# Reading a minibinder interface on ribose 5-phosphate isomerase B

The target, bacterial ribose 5-phosphate isomerase B: MKVVIGADHAGYVLKENIKTYLNAKDIAFTDIGTFKEESVDYPEFAYKVGNAILKEEADMGILICGTGIGMSISANKIKGIRAALVHNKETAELSRLHNNANVLCIGSRQTEKDTALELLDAWLNTSFEGGRHEKRIDLINKLTGL

The starting design, an 89-residue minibinder: MTYREEFEDLLGQVMKLLAELPDKEQAAEILAYVEGSLGNATAVAARKIQRVIRDDGGDPELIREVIEEWESNTLSVLRIALDVLEMEQ

The site centers on a target strand running from Ala28 to Asp31, with neighboring loops and helices around it. The binder lays helices 2 and 3 against this surface. All structures and changes in binding described here come from computation, not experiment.

Each trial alters the template, meaning the best design so far, and is compared with it. Target residues are always labelled as such; all others belong to the binder.

## Helices 2 and 3 along the target strand

Q: Trial 1 pairs Val44→Ile in helix 2 with Val84→Pro in helix 3. How does it fare?

A: It ranks far lower than the template. Ile44 rests against target Asp26 as valine does. Pro84 keeps valine's contact with target Lys48 but loses target Ile32, and the salt bridge from Glu88 to target Lys48 disappears. Proline lacks the amide hydrogen that helical bonding needs, so a distorted helix 3 is a plausible cause.

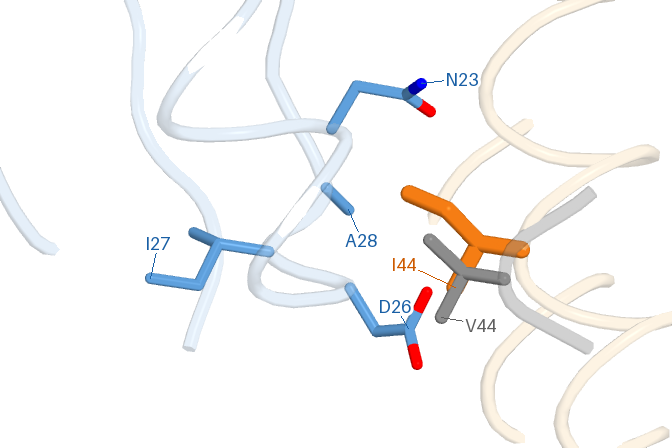
Val44→Ile near target Asp26, with the old side chain in gray, the new one in orange and target residues in blue. Each close-up shows one of several predicted models, with close polar atoms joined by dashes; the text follows the consensus of the predictions, so the two can differ.

Q: What happens in trial 2, with Arg51→Val in helix 2 and Ser76→Asp in helix 3?

A: Predicted affinity decreases sharply. Val51 gives up arginine's salt bridge to target Asp26. Asp76 forms one with target Lys2, but loses serine's hydrogen bond to the backbone of target Glu57. The new charge pair apparently cannot make up for what is removed.

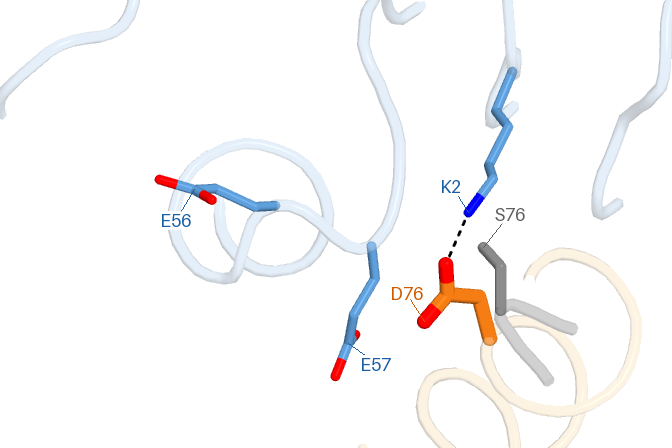
Ser76→Asp beside target Lys2, Glu56 and Glu57.

Q: Where does trial 3 rank, with Glu25→Met in helix 2 and Asn73→Tyr in helix 3?

A: It ranks worse. Asn73 touches target Ala28, while the larger tyrosine also reaches target Lys2 and Phe29 and hydrogen-bonds to the strand's backbone. Met25, however, loses glutamate's salt bridge to target Lys36 and finds no lasting partner. That loss, or the cost of accommodating the ring, may outweigh the added contacts.

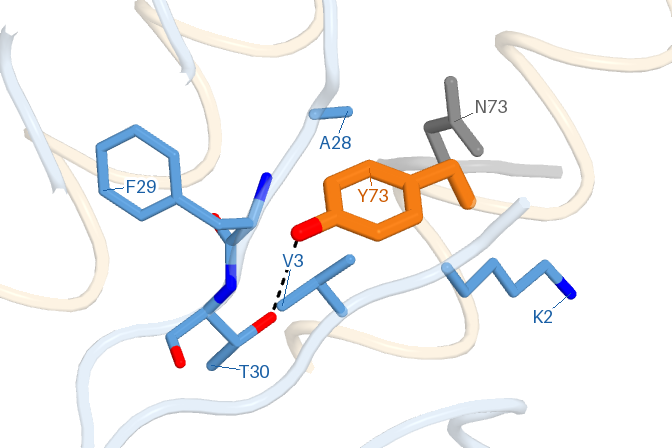
Asn73→Tyr with target Lys2, Ala28, Phe29 and Thr30.

Q: Trial 4 puts arginine on both helices, through Glu29→Arg and Ile80→Arg. What is the effect?

A: The pair is computed to be strongly unfavorable, and no reliable bound arrangement emerges, so only the template offers clues. There, Glu29 pairs with target Lys36, and Ile80 nestles among target Thr30, Ala52 and Glu57. Arginine could repel the lysine from position 29 and force a bulky charge into a snug space at position 80.

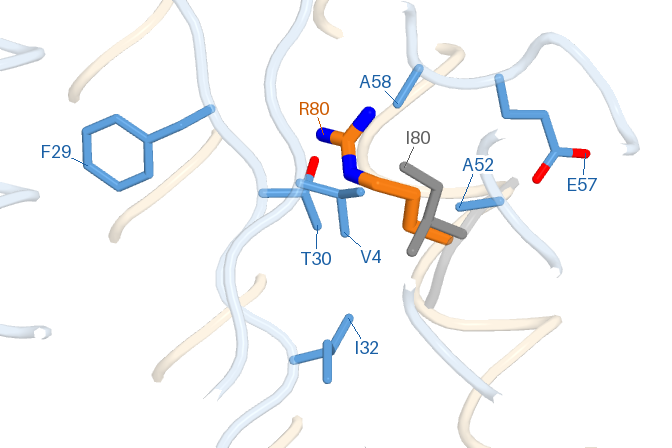
Ile80→Arg laid onto the template's pose, among target Val4, Thr30, Ala52 and Glu57.

Q: How do Ser37→Val in helix 2 and Met87→Arg in helix 3 perform in trial 5?

A: The variant ranks far worse, and its placement on the target is uncertain. Valine has no hydroxyl to reproduce Ser37's hydrogen bond to the backbone of target Asp31. Met87 lies against target Tyr47, Lys48 and Asn51, where arginine might meet repulsion from the lysine. Either substitution could be responsible.

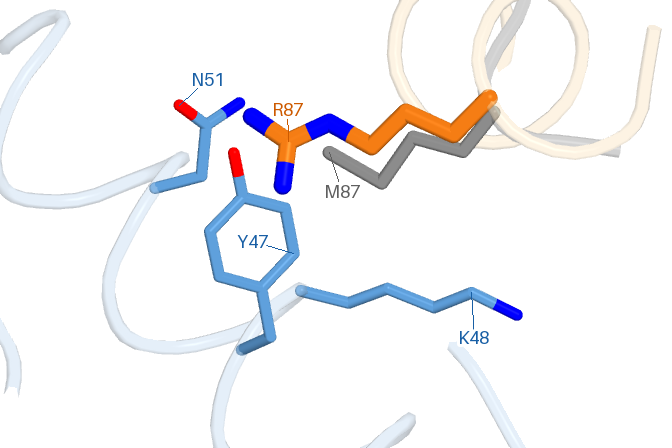
Met87→Arg overlaid on the template's pose, near target Tyr47, Lys48 and Asn51.

Q: Trial 6 brings aromatic rings to helix 2 with Asn40→Tyr and Arg47→Trp. What follows?

A: Predicted affinity is much lower, with no dependable model of the complex. In the template, Asn40 hydrogen-bonds to target Asn23 and the backbone of target Phe29, while Arg47 engages target Asn23 and Asp26. Large rings probably cannot reproduce this polar network.

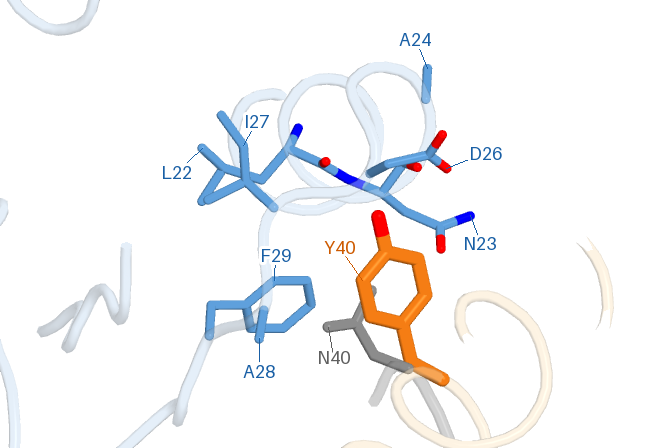
Asn40→Tyr superimposed on the template's pose, beside target Asn23, Ile27 and Phe29.

Q: Staying on helix 2, what do Glu29→Gln and Ser37→Phe do in trial 7?

A: Together they rank far lower, and the binding geometry is unresolved. Glutamine removes the charge that pairs with target Lys36, and phenylalanine puts a ring where serine meets the target backbone. Both replacements of Ser37 accompany large losses, which suggests limited room, although neither is tested alone. The starting design remains the template.

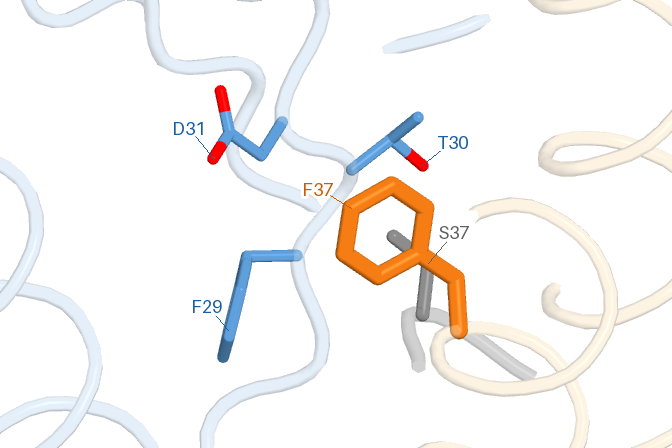
Ser37→Phe next to target Phe29, Thr30 and Asp31.

## The edges of the interface

Q: Trial 8 combines Gln26→Met in helix 2 with Glu88→Leu at the end of helix 3. How does it compare?

A: It ranks higher, and both substitutions enter the template. Gln26 has no lasting target contact, whereas methionine grazes target Ser39. Leu88 exchanges a salt bridge with target Lys48 for a light touch, and Tyr33 shifts from target Phe35 to target Gly33. These contacts do not readily explain the gain, though exposed salt bridges are often worth little because water competes for both charges.

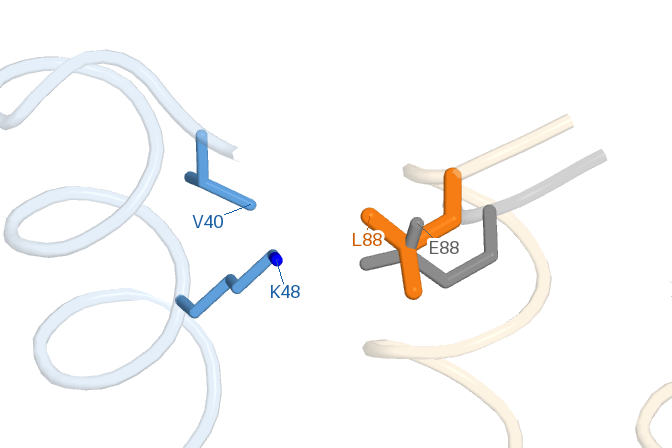
Glu88→Leu near target Val40 and Lys48.

Q: What comes of Glu29→Leu and Gly36→Asp, both on helix 2, in trial 9?

A: Predicted affinity increases, and both are carried forward. In the template, Glu29 now only brushes target Thr34, while leucine settles against target Phe35. Asp36 adds a salt bridge to target Lys19 where glycine offers no contact, despite approaching the like charge of target Glu16. Elsewhere, Glu25 pairs with target Lys36 and Asn40 bonds to the backbone of target Ile27. Nonpolar packing and charge pairing may both contribute.

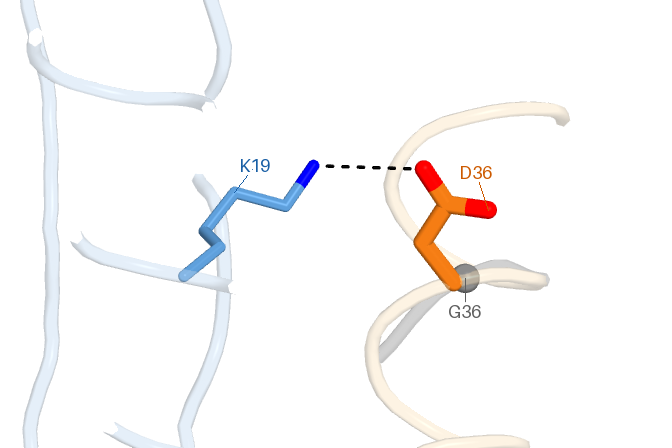
Gly36→Asp beside target Lys19.

Q: Trial 10 makes Asp56→His in helix 2 and restores glutamate with Leu88→Glu. What is the result?

A: The design ranks far worse than the new template. Neither residue at position 56 holds a target contact. Leu88 just reaches target Val40, whereas glutamate regains the salt bridge to target Lys48 but also sits close to target Glu44. Repulsion there may offset the attraction.

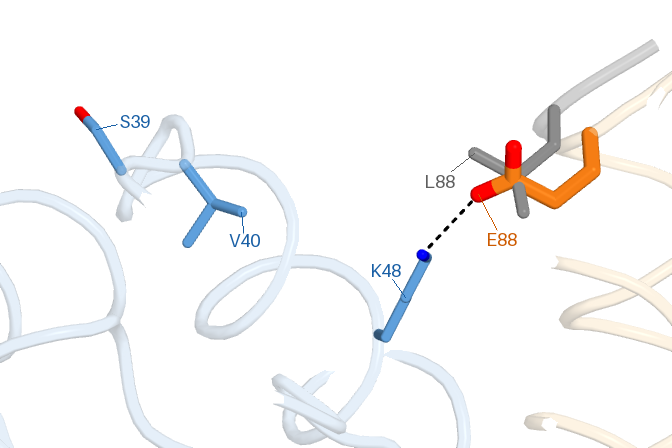
Leu88→Glu with target Ser39, Val40 and Lys48.

Q: What if Leu88→Glu comes with Glu6→Gln in helix 1, as in trial 11?

A: Predicted affinity is again much lower. Position 6 stays off the interface, and Glu88 once more lies near both target Lys48 and target Glu44. The same result with a different companion points toward Glu88 as the liability. A salt bridge is best judged together with its neighboring charges.

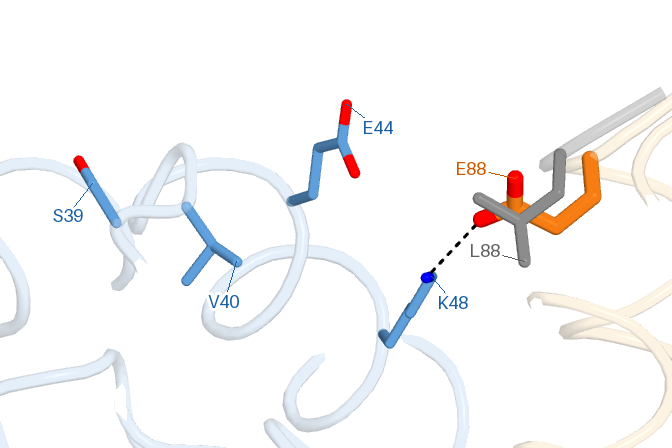
Leu88→Glu with target Val40, Glu44 and Lys48.

## Helix 3 and the scaffold behind the interface

Q: How does trial 12 turn out, with Thr2→Ser near the chain's start and Leu18→Ala in helix 1?

A: It ranks about the same, and the template is kept. Neither position engages the target before or after substitution, which fits the lack of change.

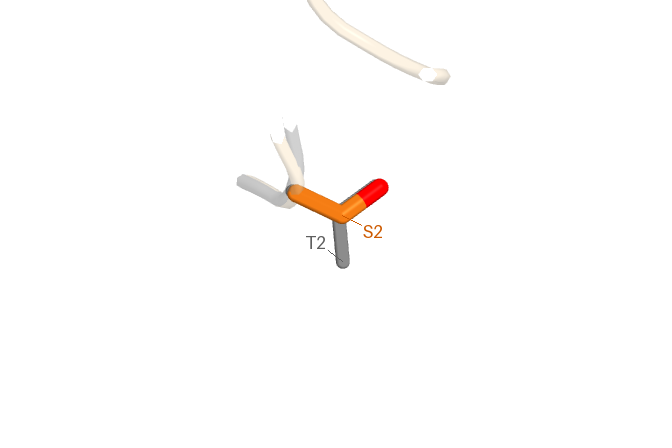
Thr2→Ser, with no target residue close enough to be drawn.

Q: Trial 13 alters neighbors on helix 3, with Arg79→Asp and Ile80→Leu. How does predicted affinity respond?

A: Predicted affinity decreases steeply, and the binder cannot be placed reliably. In the template, Arg79 forms a salt bridge with target Glu57, which aspartate would be expected to repel. Ile80 fits among target Val4, Thr30, Ala52 and Glu57. Leucine branches differently and may fit less well, but its effect cannot be separated from the charge reversal.

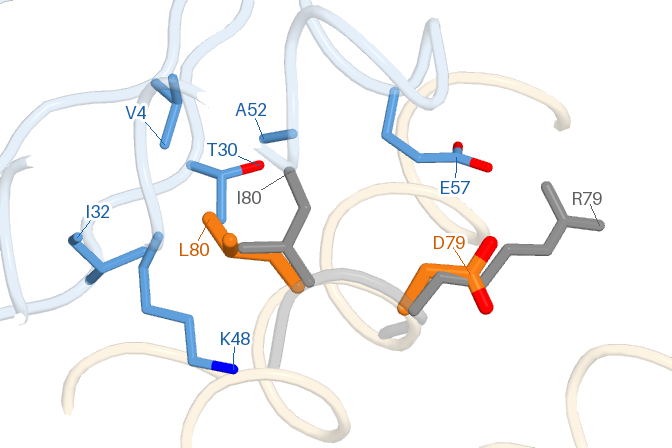
Arg79→Asp and Ile80→Leu laid onto the template's pose, near target Val4, Thr30, Ala52 and Glu57.

Q: What do Tyr3→Phe in helix 1 and Gly57→Pro in a loop bring to trial 14?

A: Predicted affinity is essentially unchanged, and neither is adopted. Both positions remain without a stable target partner, although Asn73 picks up a contact with target Lys2. This loop seems to accommodate proline, as loops often do more easily than helices.

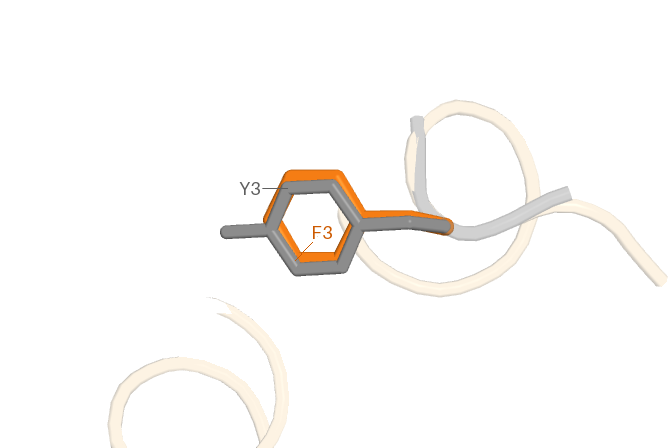
Tyr3→Phe, with no target residue near enough to appear.

Q: Trial 15 joins Thr2→Ser to Trp70→Gln in helix 3. Where does it land?

A: It ranks far lower. Neither position contacts the target steadily in either form, yet Glu25 loses its salt bridge to target Lys36, and hydrogen bonds from Asn40 to target Ile27 and from Ser76 to target Glu57 vanish. Since Thr2→Ser appears harmless in trial 12, suspicion falls on Trp70→Gln. The tryptophan may support the fold that positions the contact helices.

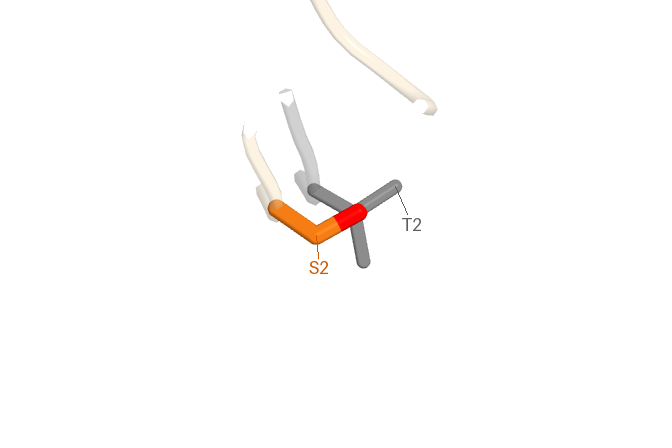
Thr2→Ser, with no target residue within drawing distance.

## The polar contacts and their neighbors

Q: Back on helix 2, how do Asp36→Gln and Arg47→Thr fare in trial 16?

A: They are computed to be highly unfavorable, leaving the bound arrangement in doubt. In the template, Asp36 pairs with target Lys19, while Arg47 pairs with target Asp26 and hydrogen-bonds to target Asn23. Neutral replacements cannot form salt bridges, and threonine is probably too short to reach arginine's partners.

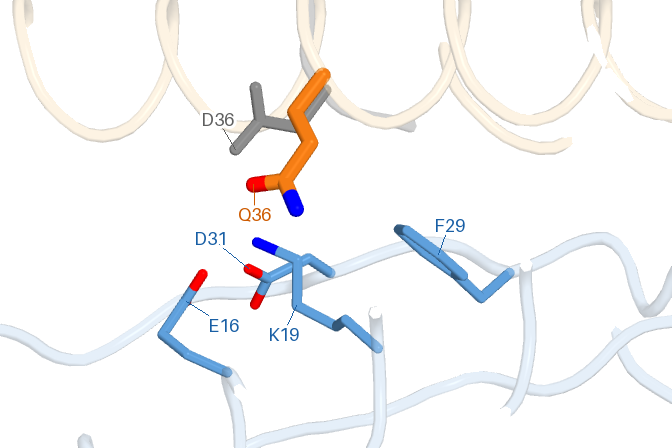
Asp36→Gln overlaid on the template's pose, with target Glu16, Lys19, Phe29 and Asp31.

Q: Trial 17 tries Ile30→Leu in helix 2 with Ser76→Lys in helix 3. What happens?

A: The variant ranks much worse and yields no trustworthy complex. In the template, Ile30 leans on target Phe35, and Ser76 hydrogen-bonds to target Lys2 and Glu57. Lysine could crowd that spot and repel target Lys2. Taken with trial 2, this suggests that position 76 suits a small neutral residue, though Leu30 may share the blame.

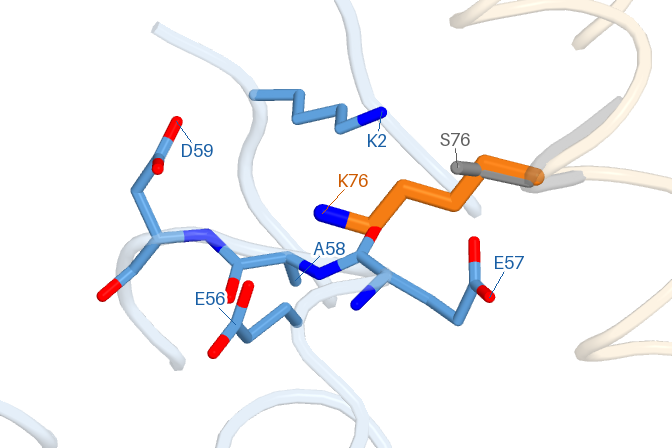
Ser76→Lys superimposed on the template's pose, near target Lys2 and Glu57.

Q: What is the effect of Arg47→Gln in helix 2 and Asp83→Trp in helix 3 in trial 18?

A: Predicted affinity is far lower, and the binder's position is unclear. The substitutions remove the charges that link Arg47 to target Asp26 and Asp83 to target Lys55. Every replacement of Arg47 accompanies a large loss, which implies that it matters, although each comes with another substitution.

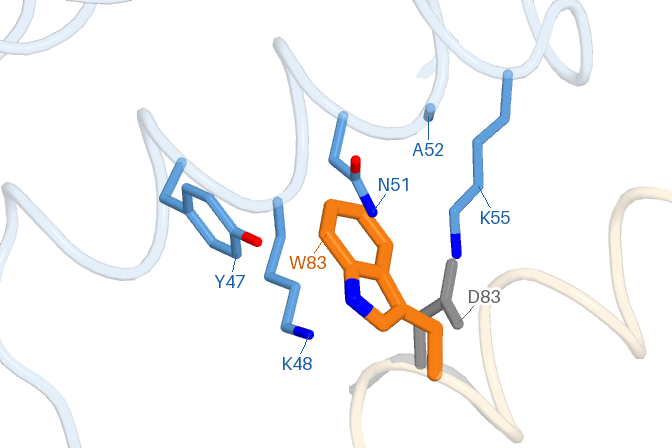
Asp83→Trp laid onto the template's pose, beside target Lys48, Asn51 and Lys55.

## The interface as a whole

The best design is the template from trial 9, carrying Gln26→Met, Glu29→Leu, Gly36→Asp and Glu88→Leu. It ranks far higher than the start, and its interface is predicted with confidence.

Its sequence: MTYREEFEDLLGQVMKLLAELPDKEMAALILAYVEDSLGNATAVAARKIQRVIRDDGGDPELIREVIEEWESNTLSVLRIALDVLEMLQ

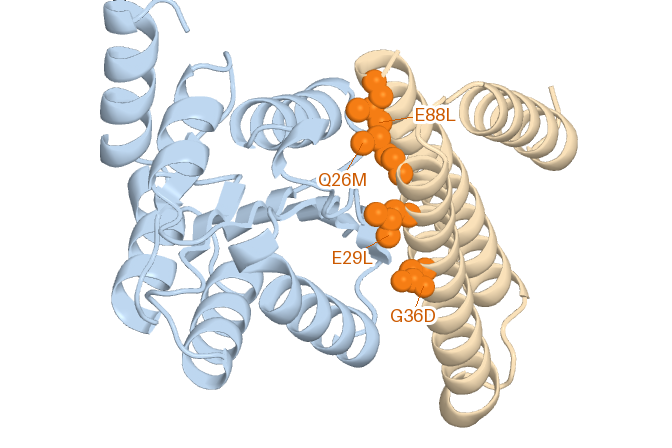
The final complex, with the target in pale blue, the binder in pale orange and side chains that differ from the start as orange spheres.

On helix 2, the predictions favor hydrophobic side chains around target Phe35, supplied by Met26, Leu29, Ile30 and Tyr33, followed by compact polar residues, Ser37 and Asn40, that bond to the target backbone. Complementary charges flank them: Glu25 for target Lys36, Asp36 for target Lys19, and Arg47 and Arg51 for target Asp26.

On helix 3, they favor a small hydrogen-bonding residue at 76, nonpolar packing from Ile80, Val84 and Met87, and charges at Arg79 and Asp83 to match target Glu57 and Lys55. Leucine is preferred to glutamate at 88, and Trp70 appears worth keeping as structural support.

Because substitutions come in pairs, these preferences for single positions remain inferences. The predictions weigh against proline within a contact helix, added bulk where small polar residues meet the target backbone, new charge at 76 or 80, and removing the arginines that face the target's acidic residues.